# Fitting an antibody to a peptidase S24/S26 domain

The site on this target poses a problem of mixed chemistry. Exposed strands offer backbone hydrogen bonds and small hydrophobic side chains, but arginines, lysines and an aspartate lie among them. A binder has to cover the nonpolar surface without stranding those charges. The target is a Peptidase S24/S26A/S26B/S26C domain-containing protein from unclassified Elusimicrobiota, possibly just one domain of it, and the binder is an antibody Fv.

Target sequence: MVLKAFRLEGSSMRPLFRAGDTALVAPSRLGRGDCAVYRAGGRALLHRVAGFAGDRVVLRDDGWELPPHAVHPRHILGRVVSRNPLKSGLPGYAWFLARGLLKWLRKNPSSRN

Starting Fv: VH: QVQLLESGAELARPGASVKLSCKASGYTFTDYDMQWVRQRPGQGLEWIGAIDPYDGGTRYSQKFKGKATLTADTSSSTASMQLSSLASEDSAVYYCARLGASFDYWGQGTSVTVSS VL: DIQMTQSPSSLSASLGGKVTITCKANQDIEELLAWYQHKPGKGPRLLIYYTNYLQSGISSRFSGSGSGRDYSFSISNLEPEDAATYYCLQIKNLPATFGGGTKLEIK

Predicted structure:
């Protein structure tokens, strides 16, 4: 298994990934809650695996600012490898969903009751 | 086999510019960022900057902004660094290195000597 | 910027022995730490990456450990070819920064 480093830009994956951070990836299968690096328009981007649509990987930012989008597996450069449990697997998926719930609650204060 | 071949030693006068090259072979050039690192005499290693050969995007250490300019030529699989307005403190060995999981393959180094 | 404090700056050891070198970061670098061997007239050689992964073709006499801010590197069963300067490197965030180096002499 060969690991490869990618430099990150932007803030859509804060607080777990910050601008200028490095992510290591491995060429392995993706599951919900993993983070993936992929190419779009010549740039390497990093987002959370929210699910799957047919043979495509559905990715979304941890900030929940952008809509989910489907990416063909040929554009996936790898699965993020980290010792932080919130960056992959079931703990990562729970974290990701909690971020979405917190954003929804801020926009809908009456539902907190 | 991954190999990075750096250009030959440079002797320059103060105020001149030099262009160092790093020719890559044994891998797909556009798949890996290229790093540049300096070692001044008697000193440790110091990161200068990086270039993504896929789109030409660059990053520089703040210390080297305005001093170093990084380019890449995909047709020749060659990364280059131009050092401008040379001064005696720019005398050093300059390395290119590929970014794999870390800086995994390095060139032999190019010596730059700036003297009057 | 992330600062790496490497120690000791130099050491001497006997053939067949073991040495340990440390690097301390001034902030959490999330195990994104590598170790390099550097000999005069050559480019640095990657030994260990991601704290404890051995680079392909590198002897298992080299090892690494650590987490957070504190990292260690060891060479066991020292050989004459191990005489070199060793550096740590963090790539957690830009600028990438090296430790100050450790010059190892073999008696």
């Amino acid at each position: 298994m060969v690991l490869k480093a990618f430099r990150l830009e932007g803030s859509s994956m804060r607080p777990l990934f910050r601008a200028g951070d490095t992510a290591l990836v491995a060429p392995s299968r993706l599951g919900r809650g993993d983070c993936a690096v992929y190419r779009a328009g010549g740039r390497a981007l990093l987002h959370r695996v929210a699910g799957f649509a047919g043979d495509r990987v559905v990715l979304r930012d941890d900030g929940w600012e952008l809509p989910p989008h489907a990416v063909h597996p040929r554009h996936i450069l790898g699965r993020v490898v980290s010792r932080n449990p919130l960056k992959s697997g079931l703990p990562g998926y729970a974290w990701f969903l909690a971020r979405g719930l917190l954003k929804w609650l801020r926009k809908n204060p009456s539902s907190r009751n | 086999q991954v190999q990075l071949l750096e250009s030959g030693a440079e002797l320059a006068r103060p105020g001149a510019s030099v262009k160092l090259s790093c020719k890559a072979s044994g891998y797909t050039f556009t798949d890996y960022d290229m790093q540049w690192v300096r070692q001044r005499p008697g000193q440790g290693l110091e990161w200068i900057g990086a270039i993504d050969p896929y789109d030409g995007g660059t990053r520089y250490s703040q210390k080297f902004k305005g001093k170093a300019t990084l380019t890449a030529d995909t047709s020749s699989s060659t990364a280059s660094m131009q050092l401008s307005s040379l001064a005696s403190e720019d005398s050093a060995v300059y390395y290119c290195a590929r970014l794999g999981a870390s800086f995994d393959y390095w060139g032999q180094g190019t010596s730059v000597t700036v003297s009057s | 910027d992330i600062q790496m404090t490497q120690s000791p700056s130099s050491l001497s050891a006997s053939l067949g022995g073991k040495v340990t070198i440390t690097c301390k970061a001034n902030q959490d670098i999330e195990e994104l730490l590598a170790w390099y061997q550097h000999k005069p007239g050559k480019g640095p050689r990657l030994l260990i990456y991601y704290t404890n992964y051995l680079q392909s073709g590198i002897s298992s006499r080299f090892s690494g450990s650590g987490s957070g801010r504190d990292y260690s590197f060891s060479i066991s069963n020292l050989e004459p070819e191990d005489a070199a300067t060793y550096y740590c490197l963090q790539i957690k965030n830009l600028p990438a920064t090296f430790g100050g180096g450790t010059k190892l002499e073999i008696k």

All structures and outcomes here are model predictions, untested by experiment. Numbering runs sequentially along each chain rather than by an antibody scheme. Binder residues are marked heavy or light, and unmarked residues belong to the target. Each step is made on the best design so far, the parent, and compared with it.

## Step 1: heavy Y54E + light Y50S

Heavy Y54 rests against R39 and G42, while light Y50 covers L24 and R83 and hydrogen-bonds to the R83 backbone. Replacing both is predicted to weaken binding greatly. The variant has no reliable pose, so its contacts cannot be read, but losing two aromatic rings plausibly removes too much packing.

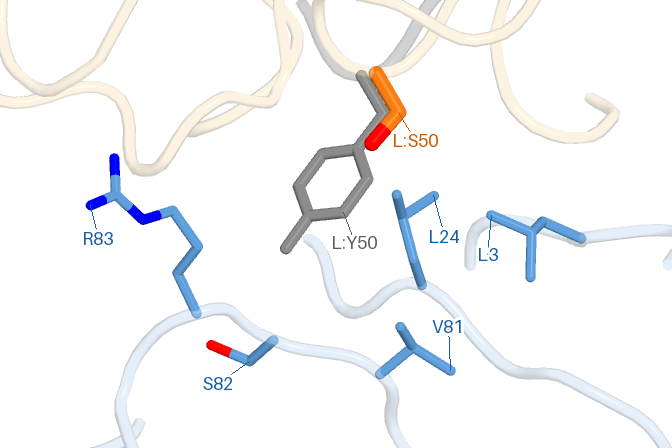
Light Y50S near L3, L24 and R83, with the old side chain gray, the new one orange and target residues blue. The close-ups each come from a single predicted structure, whose polar contacts are dashed; some don't hold up in repeat predictions, and the text doesn't count them.

## Step 2: heavy A101M + light L32M + light Y50Q

Heavy A101 touches L3, and light L32 and light Y50 both lie on L24, the tyrosine also reaching R83. Predicted affinity falls sharply. No dependable pose emerges. Flexible side chains may fit this patch poorly, and glutamine cannot supply a ring's flat face.

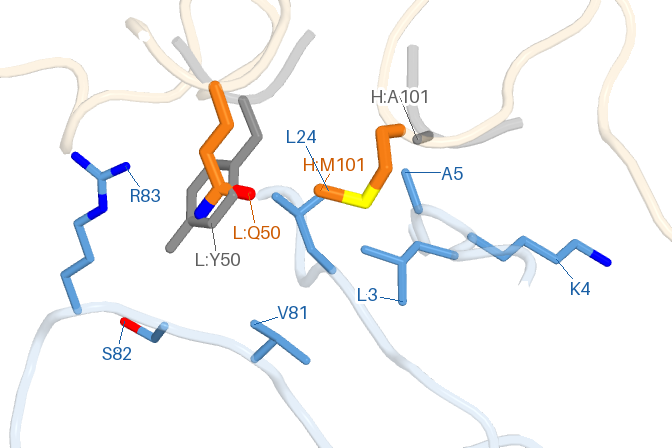
Light Y50Q and heavy A101M with L3, A5, L24 and R83.

## Step 3: heavy L99P + light L32Y + light L94I

These leucines meet different parts of the target: heavy L99 contacts A5, light L32 contacts L24, and light L94 contacts R7. The variant is far inferior by the score, and its placement is uncertain. Proline could distort CDR-H3 where heavy G100 pairs with the A5 backbone, or tyrosine could crowd L24.

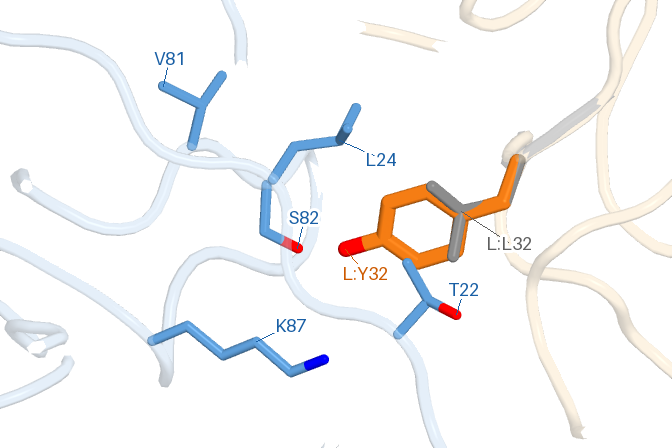
Light L32Y, laid onto the parent's pose, near T22, L24 and V81.

## Step 4: light E30D + light L32I + light N52S

Light E30 forms a salt bridge with K87, light L32 sits on L24, and light N52 hydrogen-bonds to R83. Conservative as they look, the replacements are computed to be strongly unfavorable, leaving no trustworthy pose. A shorter acid might miss K87, though the three effects cannot be separated.

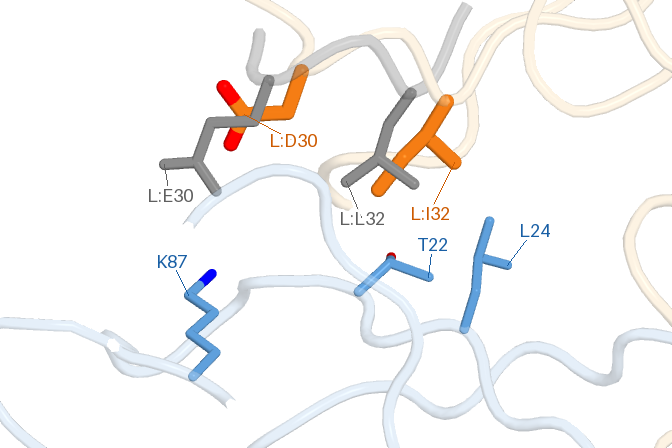
Light L32I and light E30D with T22, L24 and K87.

## Step 5: light E30H + light Y49R

Light E30 is the partner of K87, and the framework residue light Y49 leans on L3. Changing them is predicted to impair binding severely. The model cannot place this variant with confidence. Removing an acid and adding a base probably suits such a positively charged site badly.

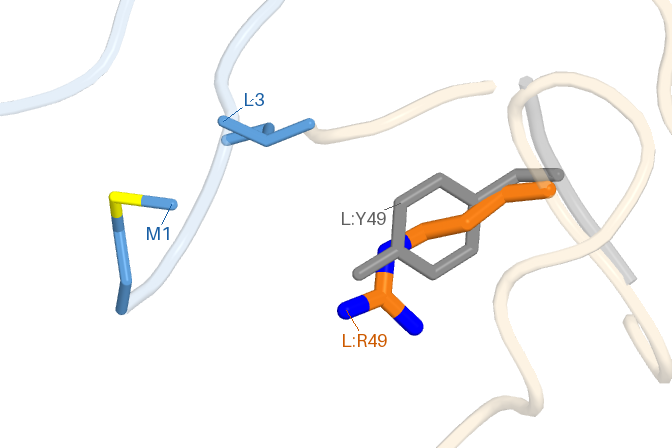
Light Y49R, laid onto the parent's pose, beside M1 and L3.

## Step 6: light Y49K + light Y50T

These neighboring tyrosines cover L3, L24 and R83 between them. The variant is much inferior by the score, again without a settled pose. Lysine and threonine are likely poor substitutes for a broad aromatic surface, and the starting design remains the parent.

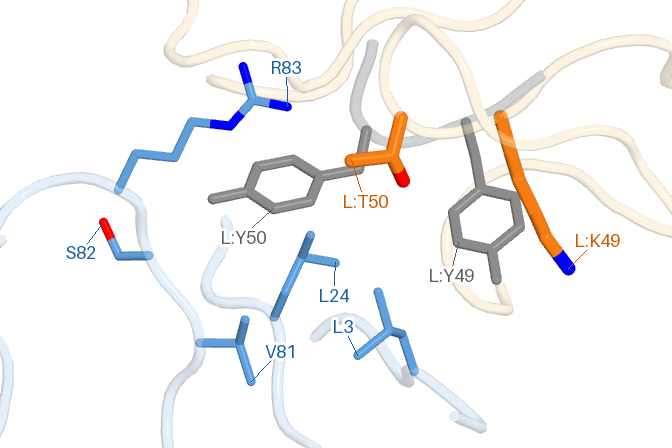
Light Y50T and light Y49K facing L3, L24, V81 and R83.

## Step 7: heavy Y54E + light L33V + light N93R

Heavy Y54 contacts R39 and G42, and light L33 has no steady target contact. Light N93 lies against G20 and hydrogen-bonds to D21 and the A19 backbone. Predicted affinity rises, and this becomes the parent.

Light R93 keeps the A19 and G20 contacts and now forms a salt bridge with D21, the likeliest source of the gain. Light Y50 also reaches V81, while neither heavy E54 nor light V33 steadily touches the target. Since heavy Y54E is tolerated here, suspicion for step 1 shifts to light Y50S.

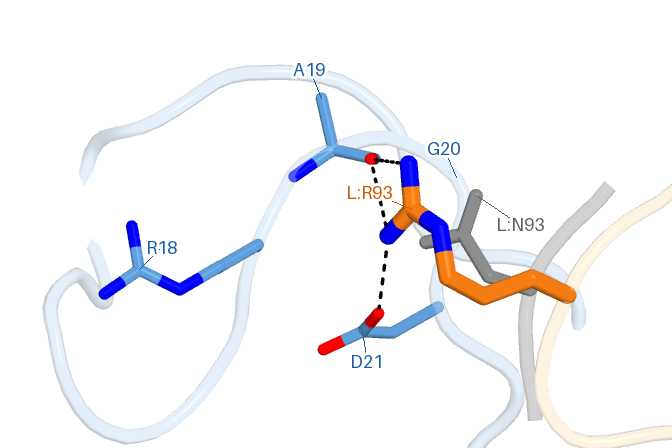
Light N93R beside R18, A19, G20 and D21.

## Step 8: heavy L99Y + light Y50T

Heavy L99 sits on A5, and light Y50 spans L24, V81 and R83, hydrogen-bonding with the last. The pair is computed to be highly unfavorable, and no credible pose remains. Threonine probably cannot span that patch, and the larger heavy-chain residue may add crowding.

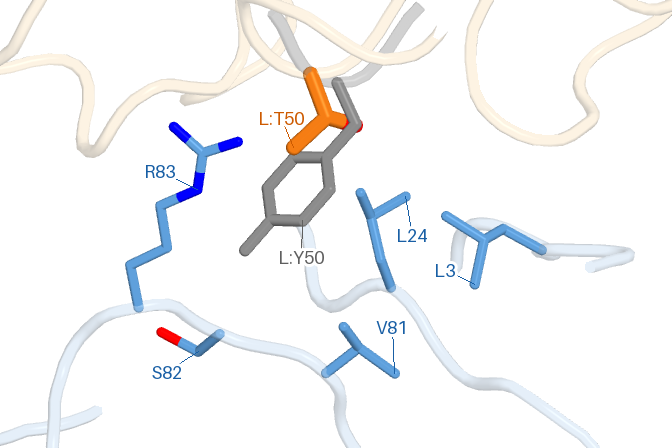
Light Y50T with L3, L24, V81 and R83.

## Step 9: light L32I + light L94D

Light L32 contacts T22 and L24, while light L94 lies against the charged R7. The replacements are predicted to strengthen binding, and both are carried forward.

Light D94 makes a salt bridge with R7. An acid makes particular sense here because heavy R59 puts another positive charge close to that arginine. Light I32 only grazes T22 and L24, and light Y50 gains contact with L3. The new charge pair is the most plausible explanation, though it is not isolated.

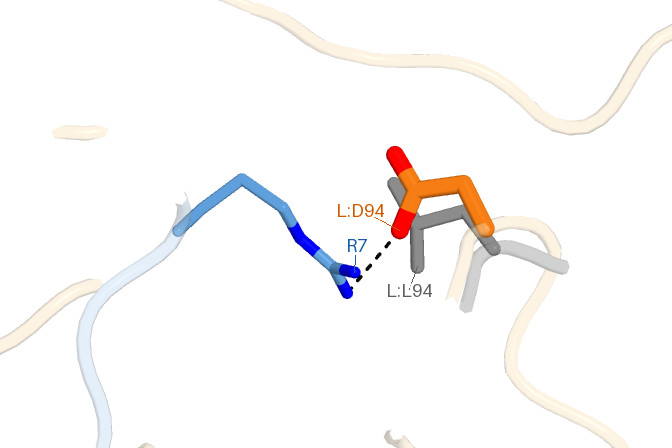
Light L94D next to R7.

## Step 10: heavy D31V + heavy Y32R + light I91P

Heavy D31 hydrogen-bonds to K4 through its backbone, heavy Y32 rests on the same lysine, and light I91 makes a backbone hydrogen bond to T22. Predicted affinity falls. Heavy V31 loses contact, and heavy R32 brings a positive charge against K4, which likely repels it. Light P91 retains the T22 bond.

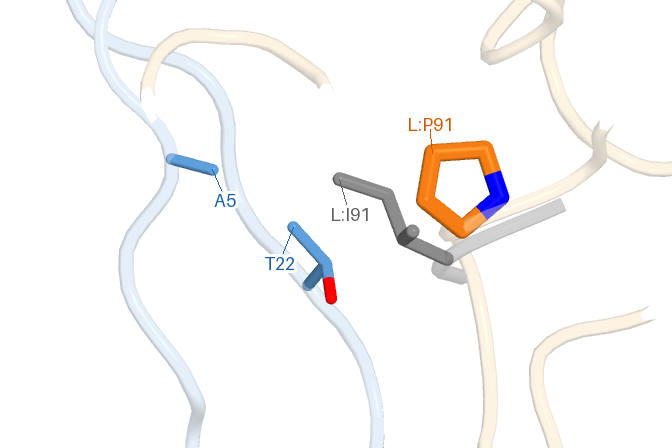
Light I91P near A5 and T22.

## Step 11: heavy Y32R + light I91R

The parent has heavy Y32 against K4 and the light I91 backbone bonded to T22. Two arginines here are predicted to weaken binding substantially. Heavy R32 sits near the charge of K4 without packing against it. Light R91 keeps the backbone bond but finds no salt bridge, so its bulk and charge may be an uncompensated cost.

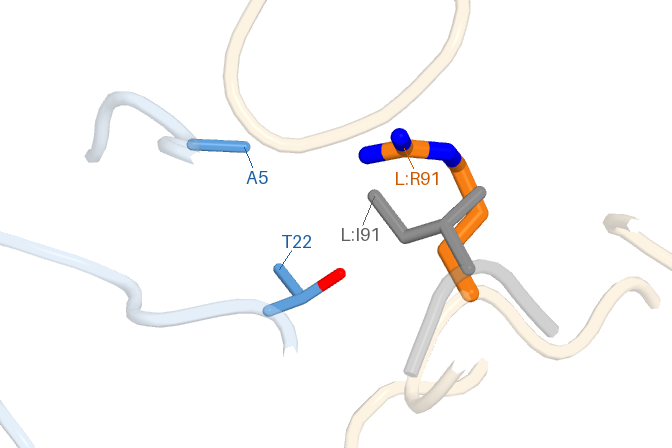
Light I91R with A5 and T22.

## Step 12: light Y49S + light Y50G + light I91P

Light Y49 contacts L3 and hydrogen-bonds to the M1 backbone, light Y50 covers L3, L24 and V81, and light I91 bonds to T22. By the score, the variant is far inferior. Light S49 and light G50 scarcely reach the leucines, and light R93 loses its A19 bond. The T22 bond survives, so the uncovered hydrophobic patch is the likelier trouble.

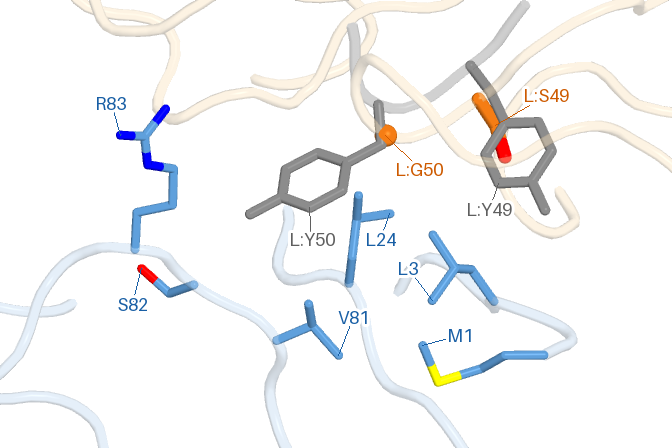
Light Y50G and light Y49S near M1, L3, L24 and V81.

## Step 13: heavy L99Y + light E31D + light Y50R

Heavy L99 meets A5, light E31 lies along R83, and light Y50 covers the hydrophobic patch. This combination is predicted to impair binding greatly. Heavy Y99 still touches A5, and light D31 gains a salt bridge with R83. Light R50, however, gives up V81 and places its own charge near R83, which may outweigh that bridge.

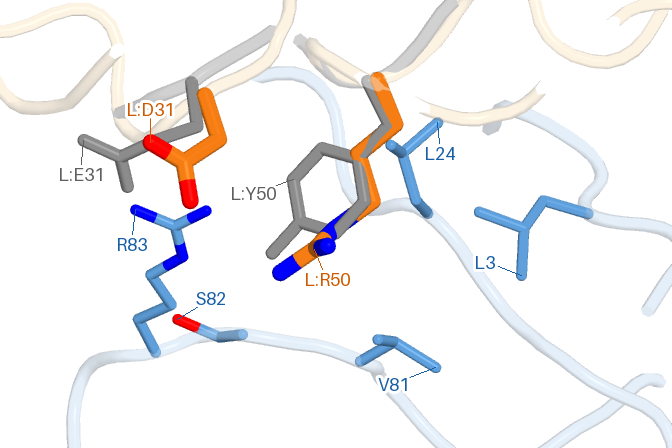
Light Y50R and light E31D with L3, L24, V81 and R83.

## Step 14: heavy L99F + light Y53G

Heavy L99 contacts A5, and light Y53 lies over M1 and L3. The change is computed to be unfavorable. Heavy F99 keeps the A5 contact without adding another, while light G53 no longer holds the target. Lost cover over the target's N-terminus is the simplest reading.

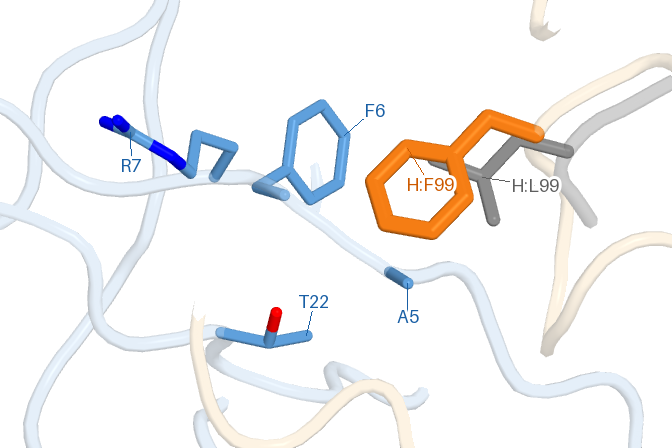
Heavy L99F among A5, F6, R7 and T22.

## Step 15: light I32P + light Y50V + light I91T

Light I32 brushes T22 and L24, light Y50 spans L3, L24 and V81, and light I91 bonds to T22. Predicted affinity falls steeply. Light P32 loses contact, light V50 reaches only L24, and light Y49 comes off L3, although light T91 keeps the backbone bond. Hydrophobicity without a ring's reach seems insufficient at light position 50.

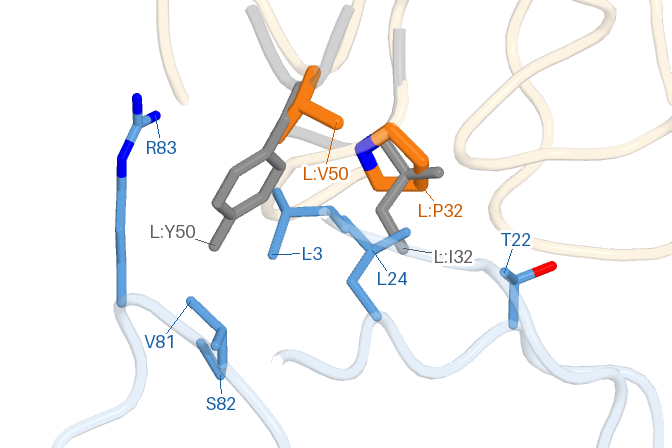
Light Y50V and light I32P near L3, T22, L24 and V81.

## Step 16: heavy Y32K + light Y53M + light I91G

Heavy Y32 rests on K4, light Y53 on M1 and L3, and light I91 bonds to T22. The result is markedly inferior by the score. Heavy K32 still contacts K4, but heavy D31 loses its bond there, and light M53 retains only M1. Light G91 preserves the T22 bond, though glycine may loosen the loop. Several small losses probably add up.

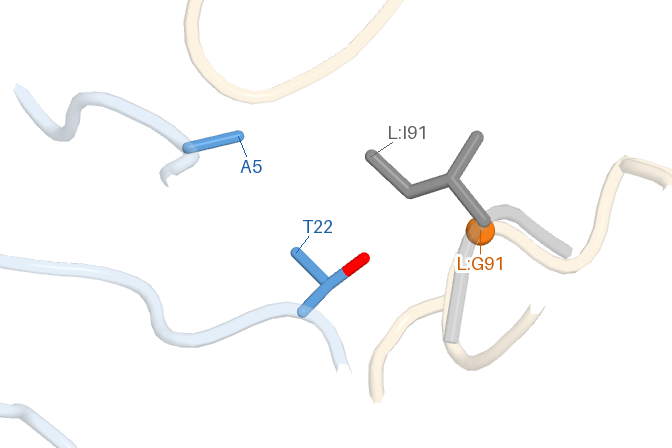
Light I91G beside A5 and T22.

## Step 17: heavy E54Y + light R93N + light D94L

These replacements restore starting residues. In the parent, heavy E54 just grazes G42, light R93 pairs with D21 and bonds to A19, and light D94 pairs with R7. Reverting them is predicted to weaken binding greatly.

Heavy Y54 regains R39 and G42, and light N93 and light L94 make hydrogen bonds around G20, but both salt bridges disappear. Neutral contacts apparently cannot replace those charge pairs.

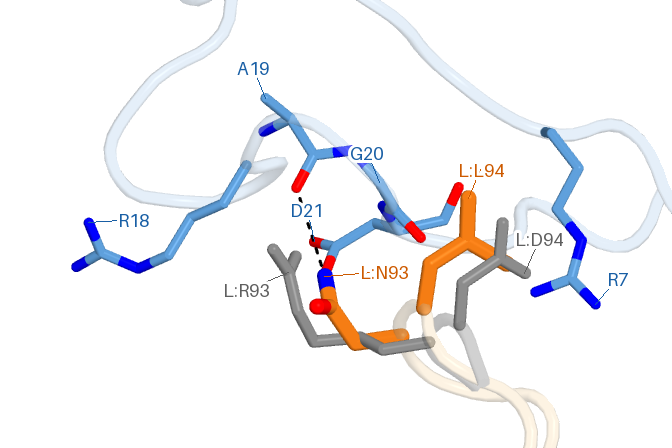
Light R93N and light D94L with R7, A19, G20 and D21.

## Step 18: heavy D52S + heavy S102T + light N52S

Neither heavy D52 nor heavy S102 steadily touches the target, while light N52 hydrogen-bonds to R83. The variant is superior by the score and becomes the parent.

The new heavy residues also make no steady contact, and light S52 only skims R83. Heavy E54, however, now forms a salt bridge with R39. Removing the nearby heavy D52 charge may let it settle there, but the contacts do not establish the cause.

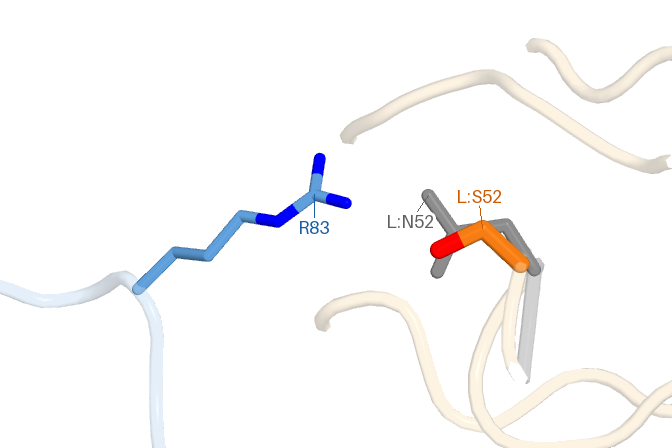
Light N52S near R83.

## What this target wants

The best design comes from step 18, with a confidently modelled interface and predicted binding far stronger than at the start. It carries heavy D52S + Y54E + S102T and light L32I + L33V + N52S + N93R + L94D.

Final Fv: VH: QVQLLESGAELARPGASVKLSCKASGYTFTDYDMQWVRQRPGQGLEWIGAISPEDGGTRYSQKFKGKATLTADTSSSTASMQLSSLASEDSAVYYCARLGATFDYWGQGTSVTVSS VL: DIQMTQSPSSLSASLGGKVTITCKANQDIEEIVAWYQHKPGKGPRLLIYYTSYLQSGISSRFSGSGSGRDYSFSISNLEPEDAATYYCLQIKRDPATFGGGTKLEIK

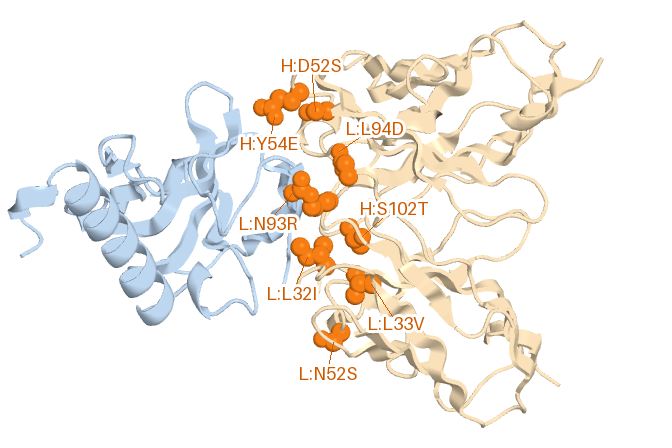
The final complex, target pale blue and binder pale orange, with side chains that differ from the start as orange spheres.

The predictions favor an aromatic center with matched charges around it. Light Y49, Y50 and Y53 together cover M1, L3, L24 and V81. Every variant that replaces one of these tyrosines fares worse, though always in company with other replacements.

Around them, the favored pattern is acid against base: light D94 with R7, heavy E54 with R39, and light E30 with K87. The acidic D21 takes basic partners, light K92 and light R93. Backbone bonds from heavy G100 to A5 and from light positions 91 and 92 to T22 hold the strands. No variant altering heavy L99, heavy A101 or light I91 comes out ahead, so these aliphatic side chains are best retained, as are heavy D31 and heavy Y32 at K4.

The predictions argue against shrinking the light-chain tyrosines, putting positive charge beside K4 or R83, and accepting a new salt bridge at the expense of the hydrophobic center.